The target is a phosphatidylinositol kinase from a Planctomycetota bacterium, possibly a single domain of it.

Target sequence: MRRGRVLRRDREAGILEETTMGFRFTYTDDYLRDPTMPAISLTLPKRPGPYLATKLFPCFIALLAEGALAEIQCRTLRLDERDYFGRVLATCGGDVIGSLRVEALP

Starting nanobody, numbered sequentially along the chain: QVQLVESGGGLVQAGGSLRLSCAASGRNFKISITGWFRQAPGKERDIVAAIIISVDATYYADSVKGRFTISRDNAKNTVYLQMNSLKPEDTAVYYCNANHSLFGSPRKGQSWGQGTQVTVSS

Folding the sequences together gives this model.
């Protein structure tokens, strides 16, 4: 099952995972305990325990390229355009402004 | 909002060279991918070359491989298209397109430039 490390402003916020039923996001304990760091999304407030969804959480989909260049990106990197999580893991590790990025985990 | 301005087009003899620039400007933005497209009269806009910033990967259409080179200068938020060994069939309006993110916004955007004319005479 595929996984990514979610970072906000280069600080690890949590782990995003593909599951048999969809997706799971879990904040790290260190991130939860730090009152200076905000939630990664208004729809994912800081709390212990996992968030579960059948589809990838919108705040990650929002990181993806769009339009003609998204098609070229996917062709160049040999990605399925409809595999949003695969695209996040391949393309959202280092080119997102200041707030949120996702590093692939082995 | 991110504005893109193309420059460097013009009239050139076949076999000549031109260097196009696509300069991005705006407040608190980051570019994830930039591409060059071209549109000849009566034809659809076609991809020429693209650079995927995050993984430093490039794409070239078959018709320009070996002749054109896309590159970037991140400090200037500028992407270049070096066009060598130009042919009359390269005549077109060249447009840049960029996918970008804006600080404070969860959504990406994309922008197109106004285009720069390249004319290659035989």
């Amino acid at each position: 099952m595929r996984r990514g490390r979610v970072l906000r402003r280069d600080r690890e916020a949590g782990i995003l995972e593909e599951t048999t039923m969809g997706f799971r996001f879990t904040y790290t304990d260190d991130y939860l305990r730090d009152p200076t760091m905000p939630a990664i999304s208004l729809t994912l407030p800081k709390r212990p325990g996992p968030y579960l969804a059948t589809k990838l959480f919108p705040c990650f989909i929002a990181l993806l390229a769009e339009g003609a260049l998204a098609e070229i990106q996917c062709r160049t990197l040999r990605l399925d355009e409809r595999d949003y999580f695969g695209r996040v893991l391949a393309t959202c590790g280092g080119d997102v402004i200041g707030s949120l990025r996702v590093e692939a985990l082995p | 909002q991110v504005q893109l301005v193309e420059s460097g087009g013009g009239l050139v003899q076949a076999g000549g060279s031109l260097r196009l620039s696509c300069a991005a400007s705006g407040r608190n933005f980051k570019i994830s991918i930039t591409g060059w497209f071209r549109q000849a009269p009566g034809k659809e806009r076609d991809i020429v070359a693209a650079i995927i910033i995050s993984v430093d990967a490039t794409y070239y259409a078959d018709s320009v491989k070996g002749r054109f080179t896309i590159s970037r200068d991140n400090a200037k938020n500028t992407v270049y298209l070096q066009m060598n060994s130009l042919k009359p069939e390269d005549t077109a309006v060249y447009y840049c397109n960029a996918n970008h993110s804006l600080f404070g916004s969860p959504r990406k955007g994309q922008s197109w430039g106004q285009g720069t004319q390249v004319t290659v005479s035989s």

Nothing here was measured: every structure and every effect on binding comes from a computer prediction.

The first design carried S54E/L102M/K108R. In the binder, S54 of CDR2 had hydrogen-bonded to the backbone of target T91, while in CDR3, L102 had grazed target I97 and K108 had rested against target A62, L63, L64 and E66. The design was predicted to underperform the starting nanobody by a wide margin and could not be placed reliably on the target. Glutamate cannot easily reproduce serine's short hydrogen bond, though any of the mutations could have been responsible. The starting sequence remained the parent, the design on which the next mutations were made.

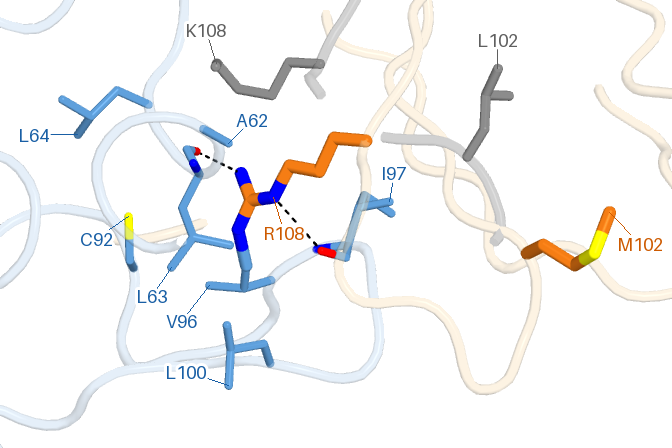
K108R and L102M near target A62, L63, L64 and I97, with old side chains in gray, new ones in orange and target residues in blue. Only one of the repeated predictions is pictured each time, with dashes for its possible hydrogen bonds; the text follows the consensus of the predictions, so the two can differ.

Next came Y59Q/A98L/R107N. Y59 in CDR2 had leaned on the target's helical I72, and A98 and R107 in CDR3 had brushed target L69 and A62, respectively. Introduced into the parent, these mutations produced a predicted loss in binding, with no dependable pose. Glutamine may be a poor substitute for an aromatic ring lying against isoleucine.

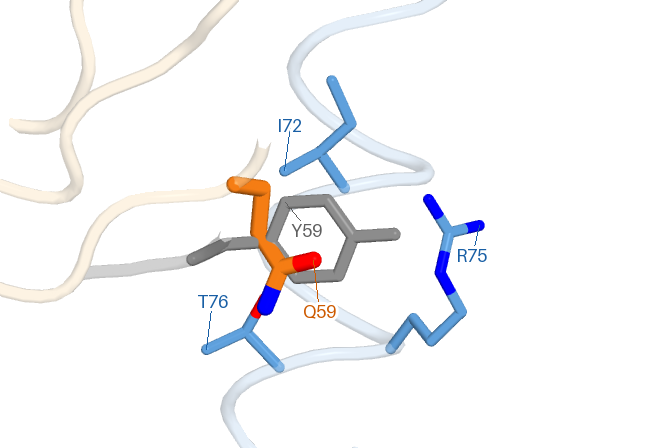
Y59Q beside target I72, R75 and T76.

F29Y/A98S/N99T changed two light contacts, from F29 in CDR1 to target I97 and from A98 to target L69, along with N99 in CDR3, which had touched target A65 and hydrogen-bonded to the backbone of E66. Predicted engagement of the target waned. T99 kept the A65 contact but not the hydrogen bond, which binder Q110 picked up. Y29 had no lasting partner and binder F103 came off target I97, so weaker packing there may have contributed.

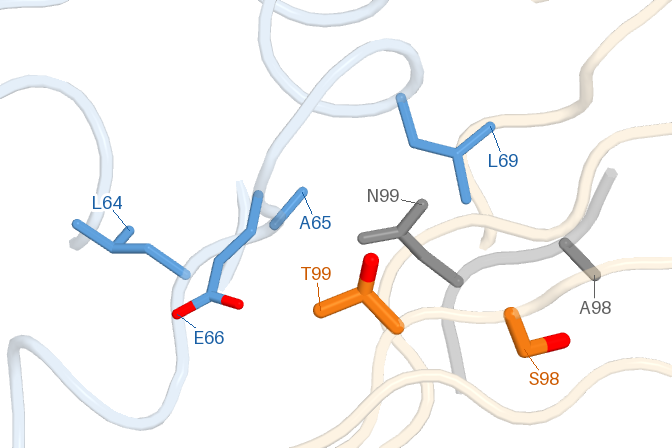
N99T and A98S with target A65, E66 and L69.

N28F/S101T/R107S involved only glancing contacts: N28 in CDR1 with target I97, S101 in CDR3 with target V96 and I97, and R107 with target A62. The modelled interface bound about the same, and the parent was retained. F28 and S107 made no consistent contact, and T101 just reached target A62. Little seems to have depended on the original side chains.

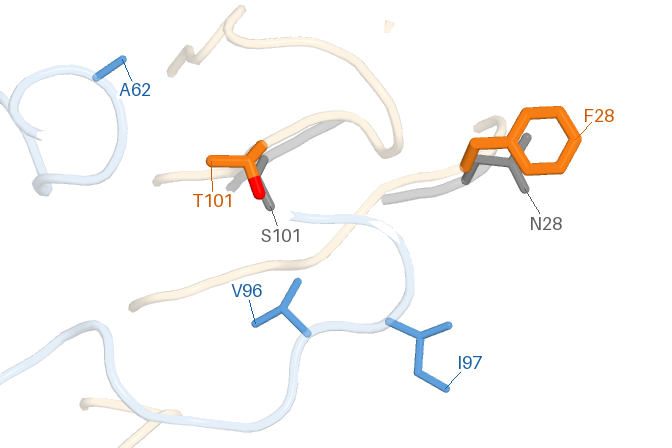
S101T and N28F near target A62, V96 and I97.

In K30Y/A50R/Q110T, the main contact altered was that of K30 in CDR1 with target loop residues V96 and I97. A50 in CDR2 had skimmed target L69 and I72, and Q110 in CDR3 had skimmed target E66 and G67. The design fell far below the parent in the prediction, and its position was uncertain. One possible cause was the large, charged arginine introduced beside a hydrophobic helix face.

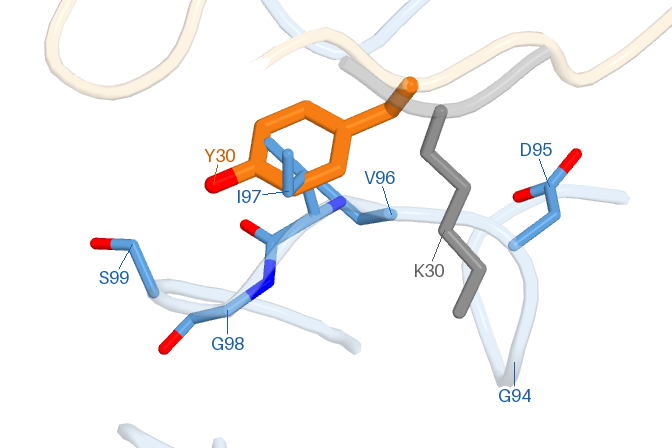
K30Y, laid onto the earlier design's pose, beside target D95, V96 and I97.

G35A/Y59P/P106L replaced the tyrosine lying on target I72, plus G35 in CDR1 and P106 in CDR3, which had lightly met target L69 and A62, respectively. The mutations produced a loss in computed binding and left no reliable pose. Proline removes both the ring and a backbone NH at position 59, so it could have disturbed the binder's strand as well as the contact.

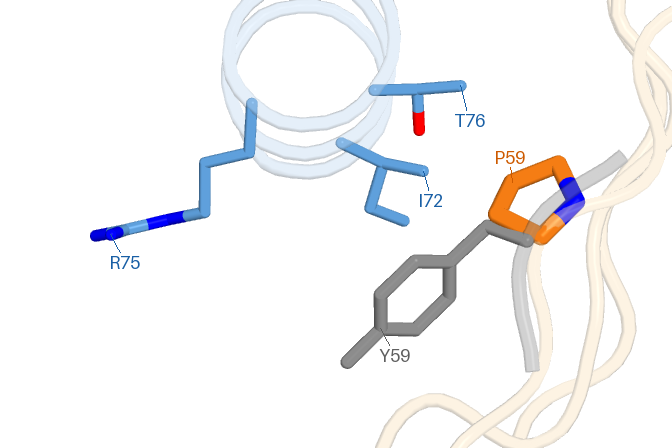
Y59P next to target I72, R75 and T76.

G35D/T58R/K108R altered G35 near target L69, T58 of CDR2 at the edge of target T76, and K108 along target A62 to L64 and E66. Modelled engagement waned sharply, and no trustworthy complex emerged. Aspartate would put a charge next to a leucine, a likely penalty. K108R had now appeared in two much weaker designs, though never alone.

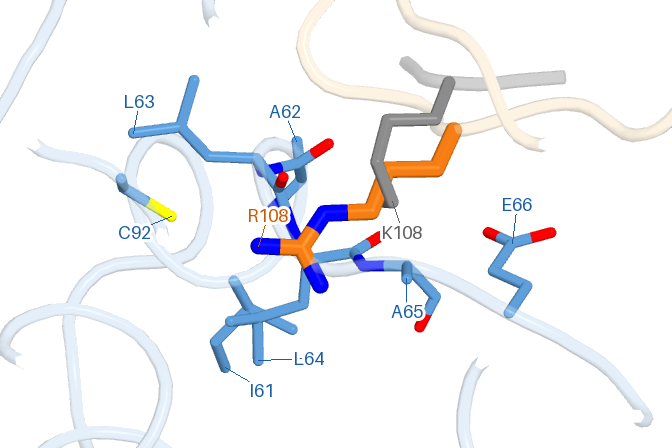
K108R, laid onto the earlier design's pose, with target A62, L63, L64 and E66.

I52N/K108F paired a further change at that lysine with one at I52 in CDR2, which had nestled against Q73, T76 and L77 on the target helix. The interface was predicted to bind far worse, with no settled pose. Asparagine gives up isoleucine's hydrophobic surface, and a rigid phenyl ring may not fit where the lysine lay.

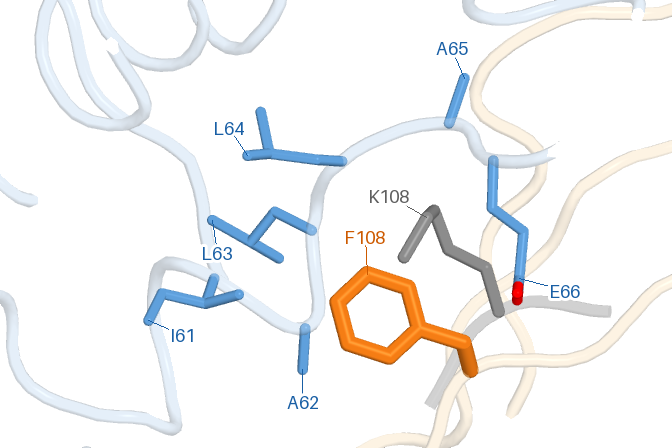
K108F against target A62, L63, L64 and E66.

G35I/I52M/R107W revisited the isoleucine on target Q73, T76 and L77, and the faint contacts of G35 with target L69 and R107 with target A62. It was predicted to underperform the parent badly and could not be positioned with confidence. Every design with a side chain at position 35 had lost its pose, which suggests little room there, although other mutations were always present.

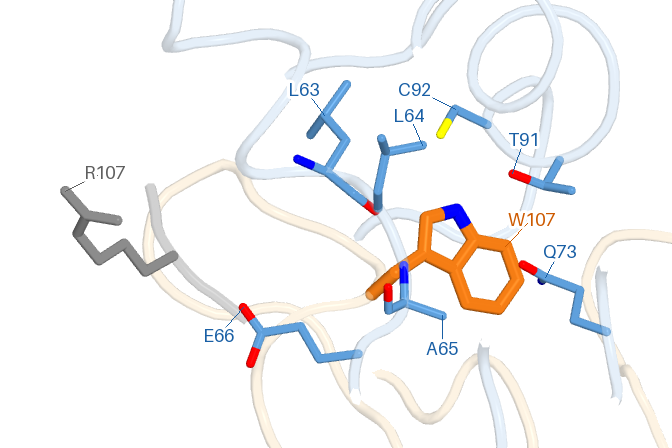
R107W, laid onto the earlier design's pose, near target L63, L64, A65 and E66.

K30R/T34V stayed within CDR1, where K30 had lain on target V96 and I97 and T34 had grazed target L69. Together they lowered predicted binding. R30 moved to target I97 and G98 and hydrogen-bonded to the backbone of target L100, while V34 still only grazed L69. Binder S54 pressed against target T91, and binder F103 traded target I97 for S99. These rearrangements do not clearly explain the loss.

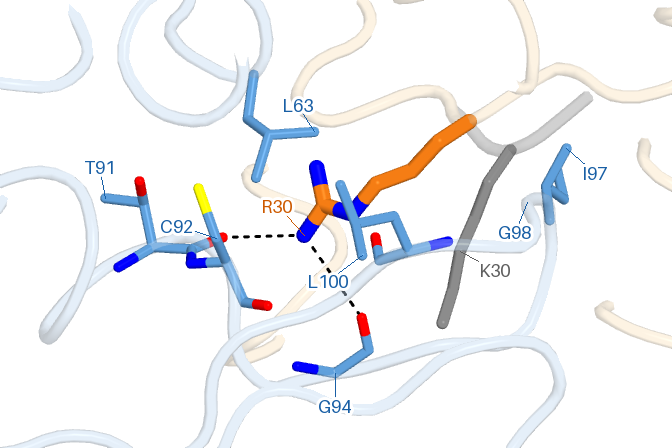
K30R, with the old binder laid onto the new pose, near target I97, G98 and L100.

In S32Q/N99L/F103E, S32 of CDR1 had lacked a regular partner, N99 had met target A65 and the backbone of E66, and F103 of CDR3 had covered target I97. Predicted engagement intensified, and this design became the parent. Q32 reached target V96, L99 kept the A65 contact without the hydrogen bond, and E103 only brushed I97. The longer reach at 32 or a nonpolar side chain beside A65 may have outweighed the lost contacts.

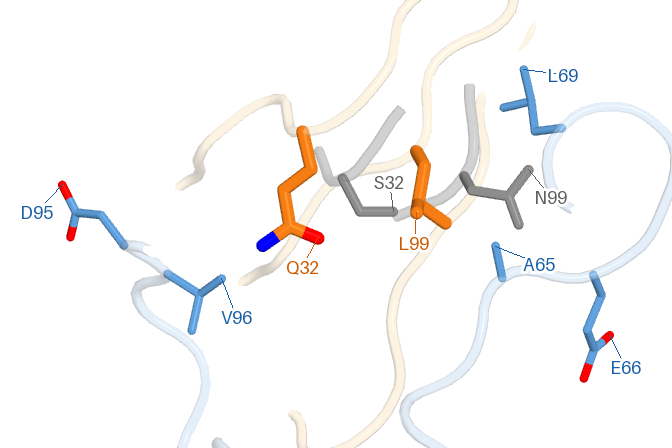
N99L and S32Q with target A65, E66 and V96.

A57L/P106F/R107P was built on that new parent. There, A57 in CDR2 had skimmed target T76 and L77, P106 had skimmed target A62, L63 and S99, and R107 had formed a salt bridge with target E66. The computed interface bound worse. L57 gained nothing, F106 found no stable partner, and P107 lay against target L63. The salt bridge was gone, as was a hydrogen bond from binder K108 to the L63 backbone, and those losses may account for the drop.

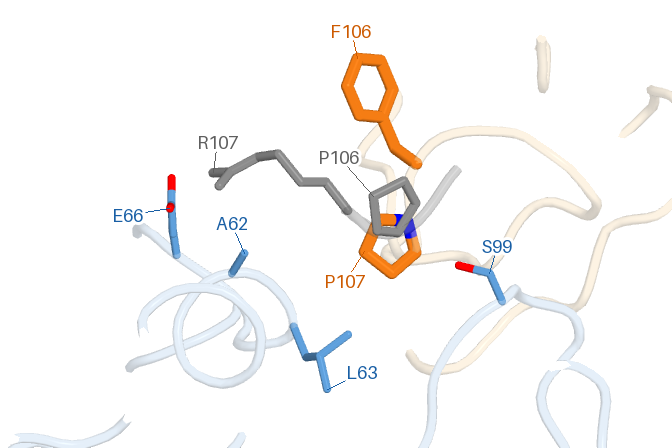
R107P and P106F near target A62, L63, E66 and S99.

S101R/P106G/K108P reworked CDR3. S101 and K108 had hydrogen-bonded to the backbones of target I97 and L63, respectively, and P106 had made only its light contacts. The design was predicted to outperform the parent and replaced it.

The pose shifted. Binder R101 hydrogen-bonded to the backbones of target C92, G94 and L100 and lay against C92 and V96. P108 fitted against target L63, L64 and A65, with G106 remaining peripheral. Binder Q32 gained a hydrogen bond to the target T91 backbone, L99 reached target L69, and K30 exchanged packing with target D95 and I97 for V96. Arginine can donate hydrogen bonds to several carbonyls at once, which plausibly suited this loop, while glycine and proline may have reshaped CDR3 to fit.

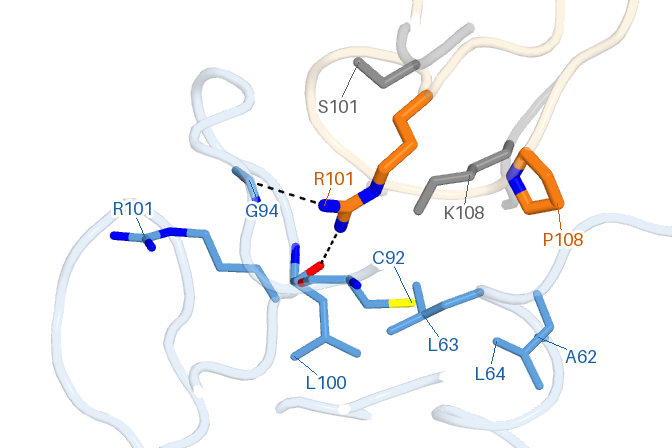
S101R and K108P with target L63, L64, C92, G94 and L100.

H100Y/Q110S changed two more CDR3 residues. H100 had no persistent contact, and Q110 had just reached target E66. Introduced into the parent, the pair produced a predicted gain in binding and was carried forward. Neither Y100 nor S110 touched the target consistently, so the contacts do not explain the gain.

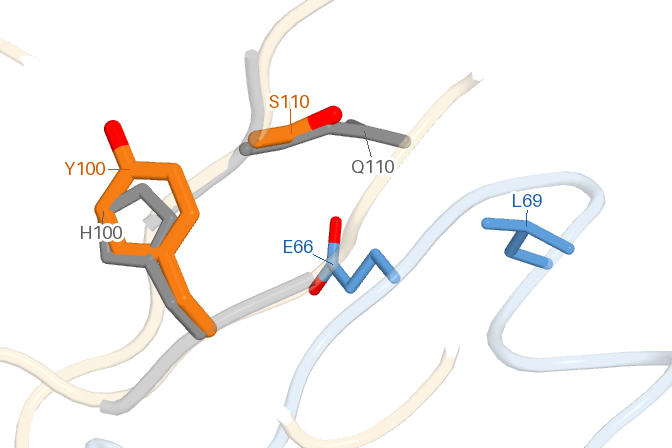
Q110S and H100Y near target E66 and L69.

T34P/S105V/P108I replaced the proline seated on target L63, L64 and A65. T34 had grazed target L69, and S105 in CDR3 had grazed target L63, S99 and L100. Engagement waned steeply in the model. I108 held only A65, P34 lost contact, and V105 stayed marginal. In CDR1, K30 lost target V96 and its hydrogen bond to the D95 backbone, and Q32 lost its bond to target T91. Moving proline into one loop and out of another may have distorted both.

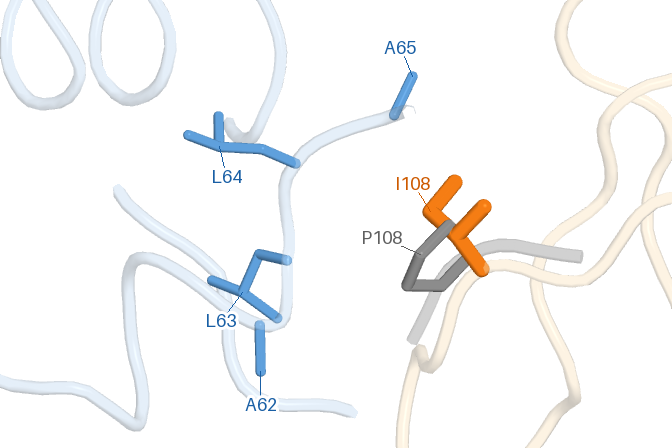
P108I beside target A62, L63, L64 and A65.

G106P/P108E changed the same proline along with G106, which had lightly met target L63, S99 and L100. The interface was expected to bind far worse. E108 kept only target A65, and P106 brushed target A62 and L63. Binder R101 gained contact with L63 and K30 leaned on target D95, but the same CDR1 contacts vanished as in the previous design. With T34 intact this time, the shared loss suggests that P108 helped set the whole pose.

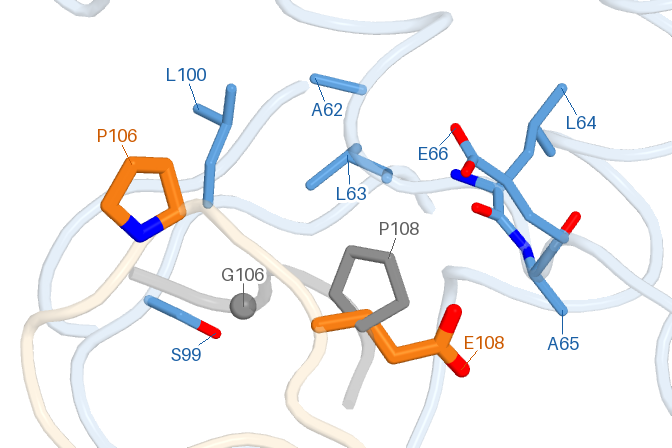
P108E and G106P with target A62, L63, L64 and A65.

K30N/I33N/R101V altered three well-connected residues. K30 had held target D95 and V96, I33 in CDR1 had sat against target L69 and Q73, and R101 had bonded to the backbones of target C92, G94 and L100. The design was predicted to underperform the parent greatly, with no credible pose. Valine's side chain cannot make arginine's hydrogen bonds, and asparagine lacks both lysine's reach and isoleucine's hydrophobicity, so each could have hurt.

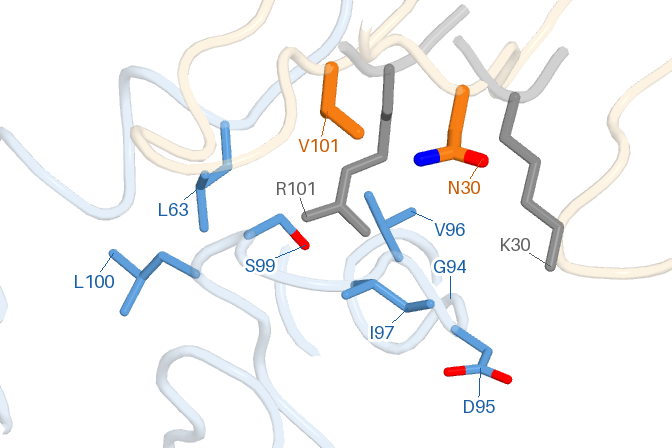
R101V and K30N near target G94, D95, V96 and L100.

A57I/L99V changed A57, at the fringe of target T76, and L99, which had spanned target A65, L69 and A70. The pair produced a loss in predicted binding. I57 merely skimmed target T76 and L77, and V99 retained only L69. Valine was probably too short to fill the space that leucine had occupied.

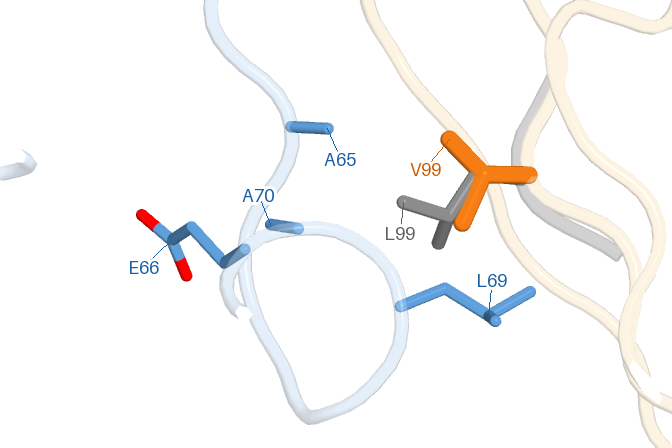
L99V with target A65, L69 and A70.

I33F/Y59L/R107A replaced I33 on target L69 and Q73, Y59 on target I72, and R107, now only lightly meeting target A62 and L63. Y59 had also hydrogen-bonded to target R75. Predicted engagement waned markedly, and the binder could not be placed reliably. Phenylalanine may have crowded the helix, while leucine offers neither tyrosine's ring nor its hydroxyl.

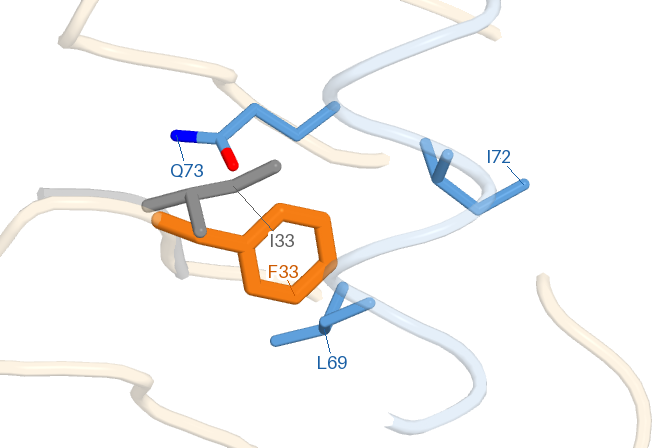
I33F, laid onto the earlier design's pose, against target L69, I72 and Q73.

The best design overall combined S32Q/N99L/F103E, S101R/P106G/K108P and H100Y/Q110S. It was predicted to bind far better than the starting nanobody, with a confidently modelled interface.

Final sequence: QVQLVESGGGLVQAGGSLRLSCAASGRNFKIQITGWFRQAPGKERDIVAAIIISVDATYYADSVKGRFTISRDNAKNTVYLQMNSLKPEDTAVYYCNALYRLEGSGRPGSSWGQGTQVTVSS

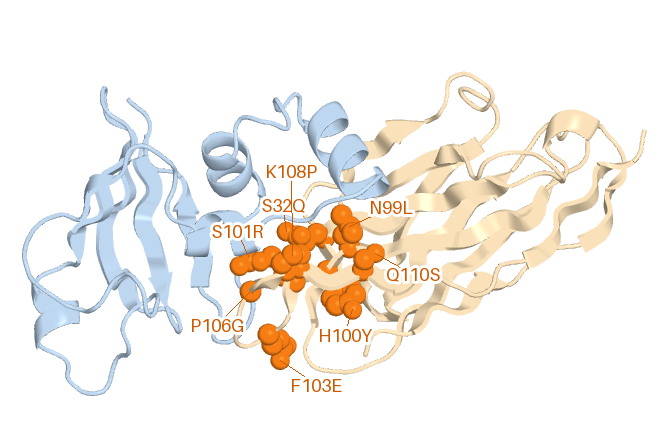
The final complex, with the target in pale blue, the binder in pale orange and side chains that differ from the start as orange spheres.

The predictions favor a binder that covers the target's helix from A68 to L77 with mostly hydrophobic side chains. Binder I33, I52 and L99 supplied aliphatic surface there, supported by framework F37 and I47 and by N97 in CDR3. Y59 offered a ring to target I72 and a hydrogen bond to R75. Beside this helix, compact P108 suited target L63 to A65.

Along the target's T91 to L100 stretch, the predictions favor long polar side chains that reach the backbone: binder Q32 to T91, K30 to D95, and R101 to C92, G94 and L100. Binder E103 rested against target V96 and I97, and the backbone of G104 hydrogen-bonded to target R8 and I97.

The predictions argue against adding a side chain at binder position 35, shortening L99, or replacing K30, I33, I52, Y59, R101 or P108. Extra bulk at position 57 showed no benefit. Because mutations always came in groups, these preferences are inferences from combinations, and no single mutation was shown to be decisive.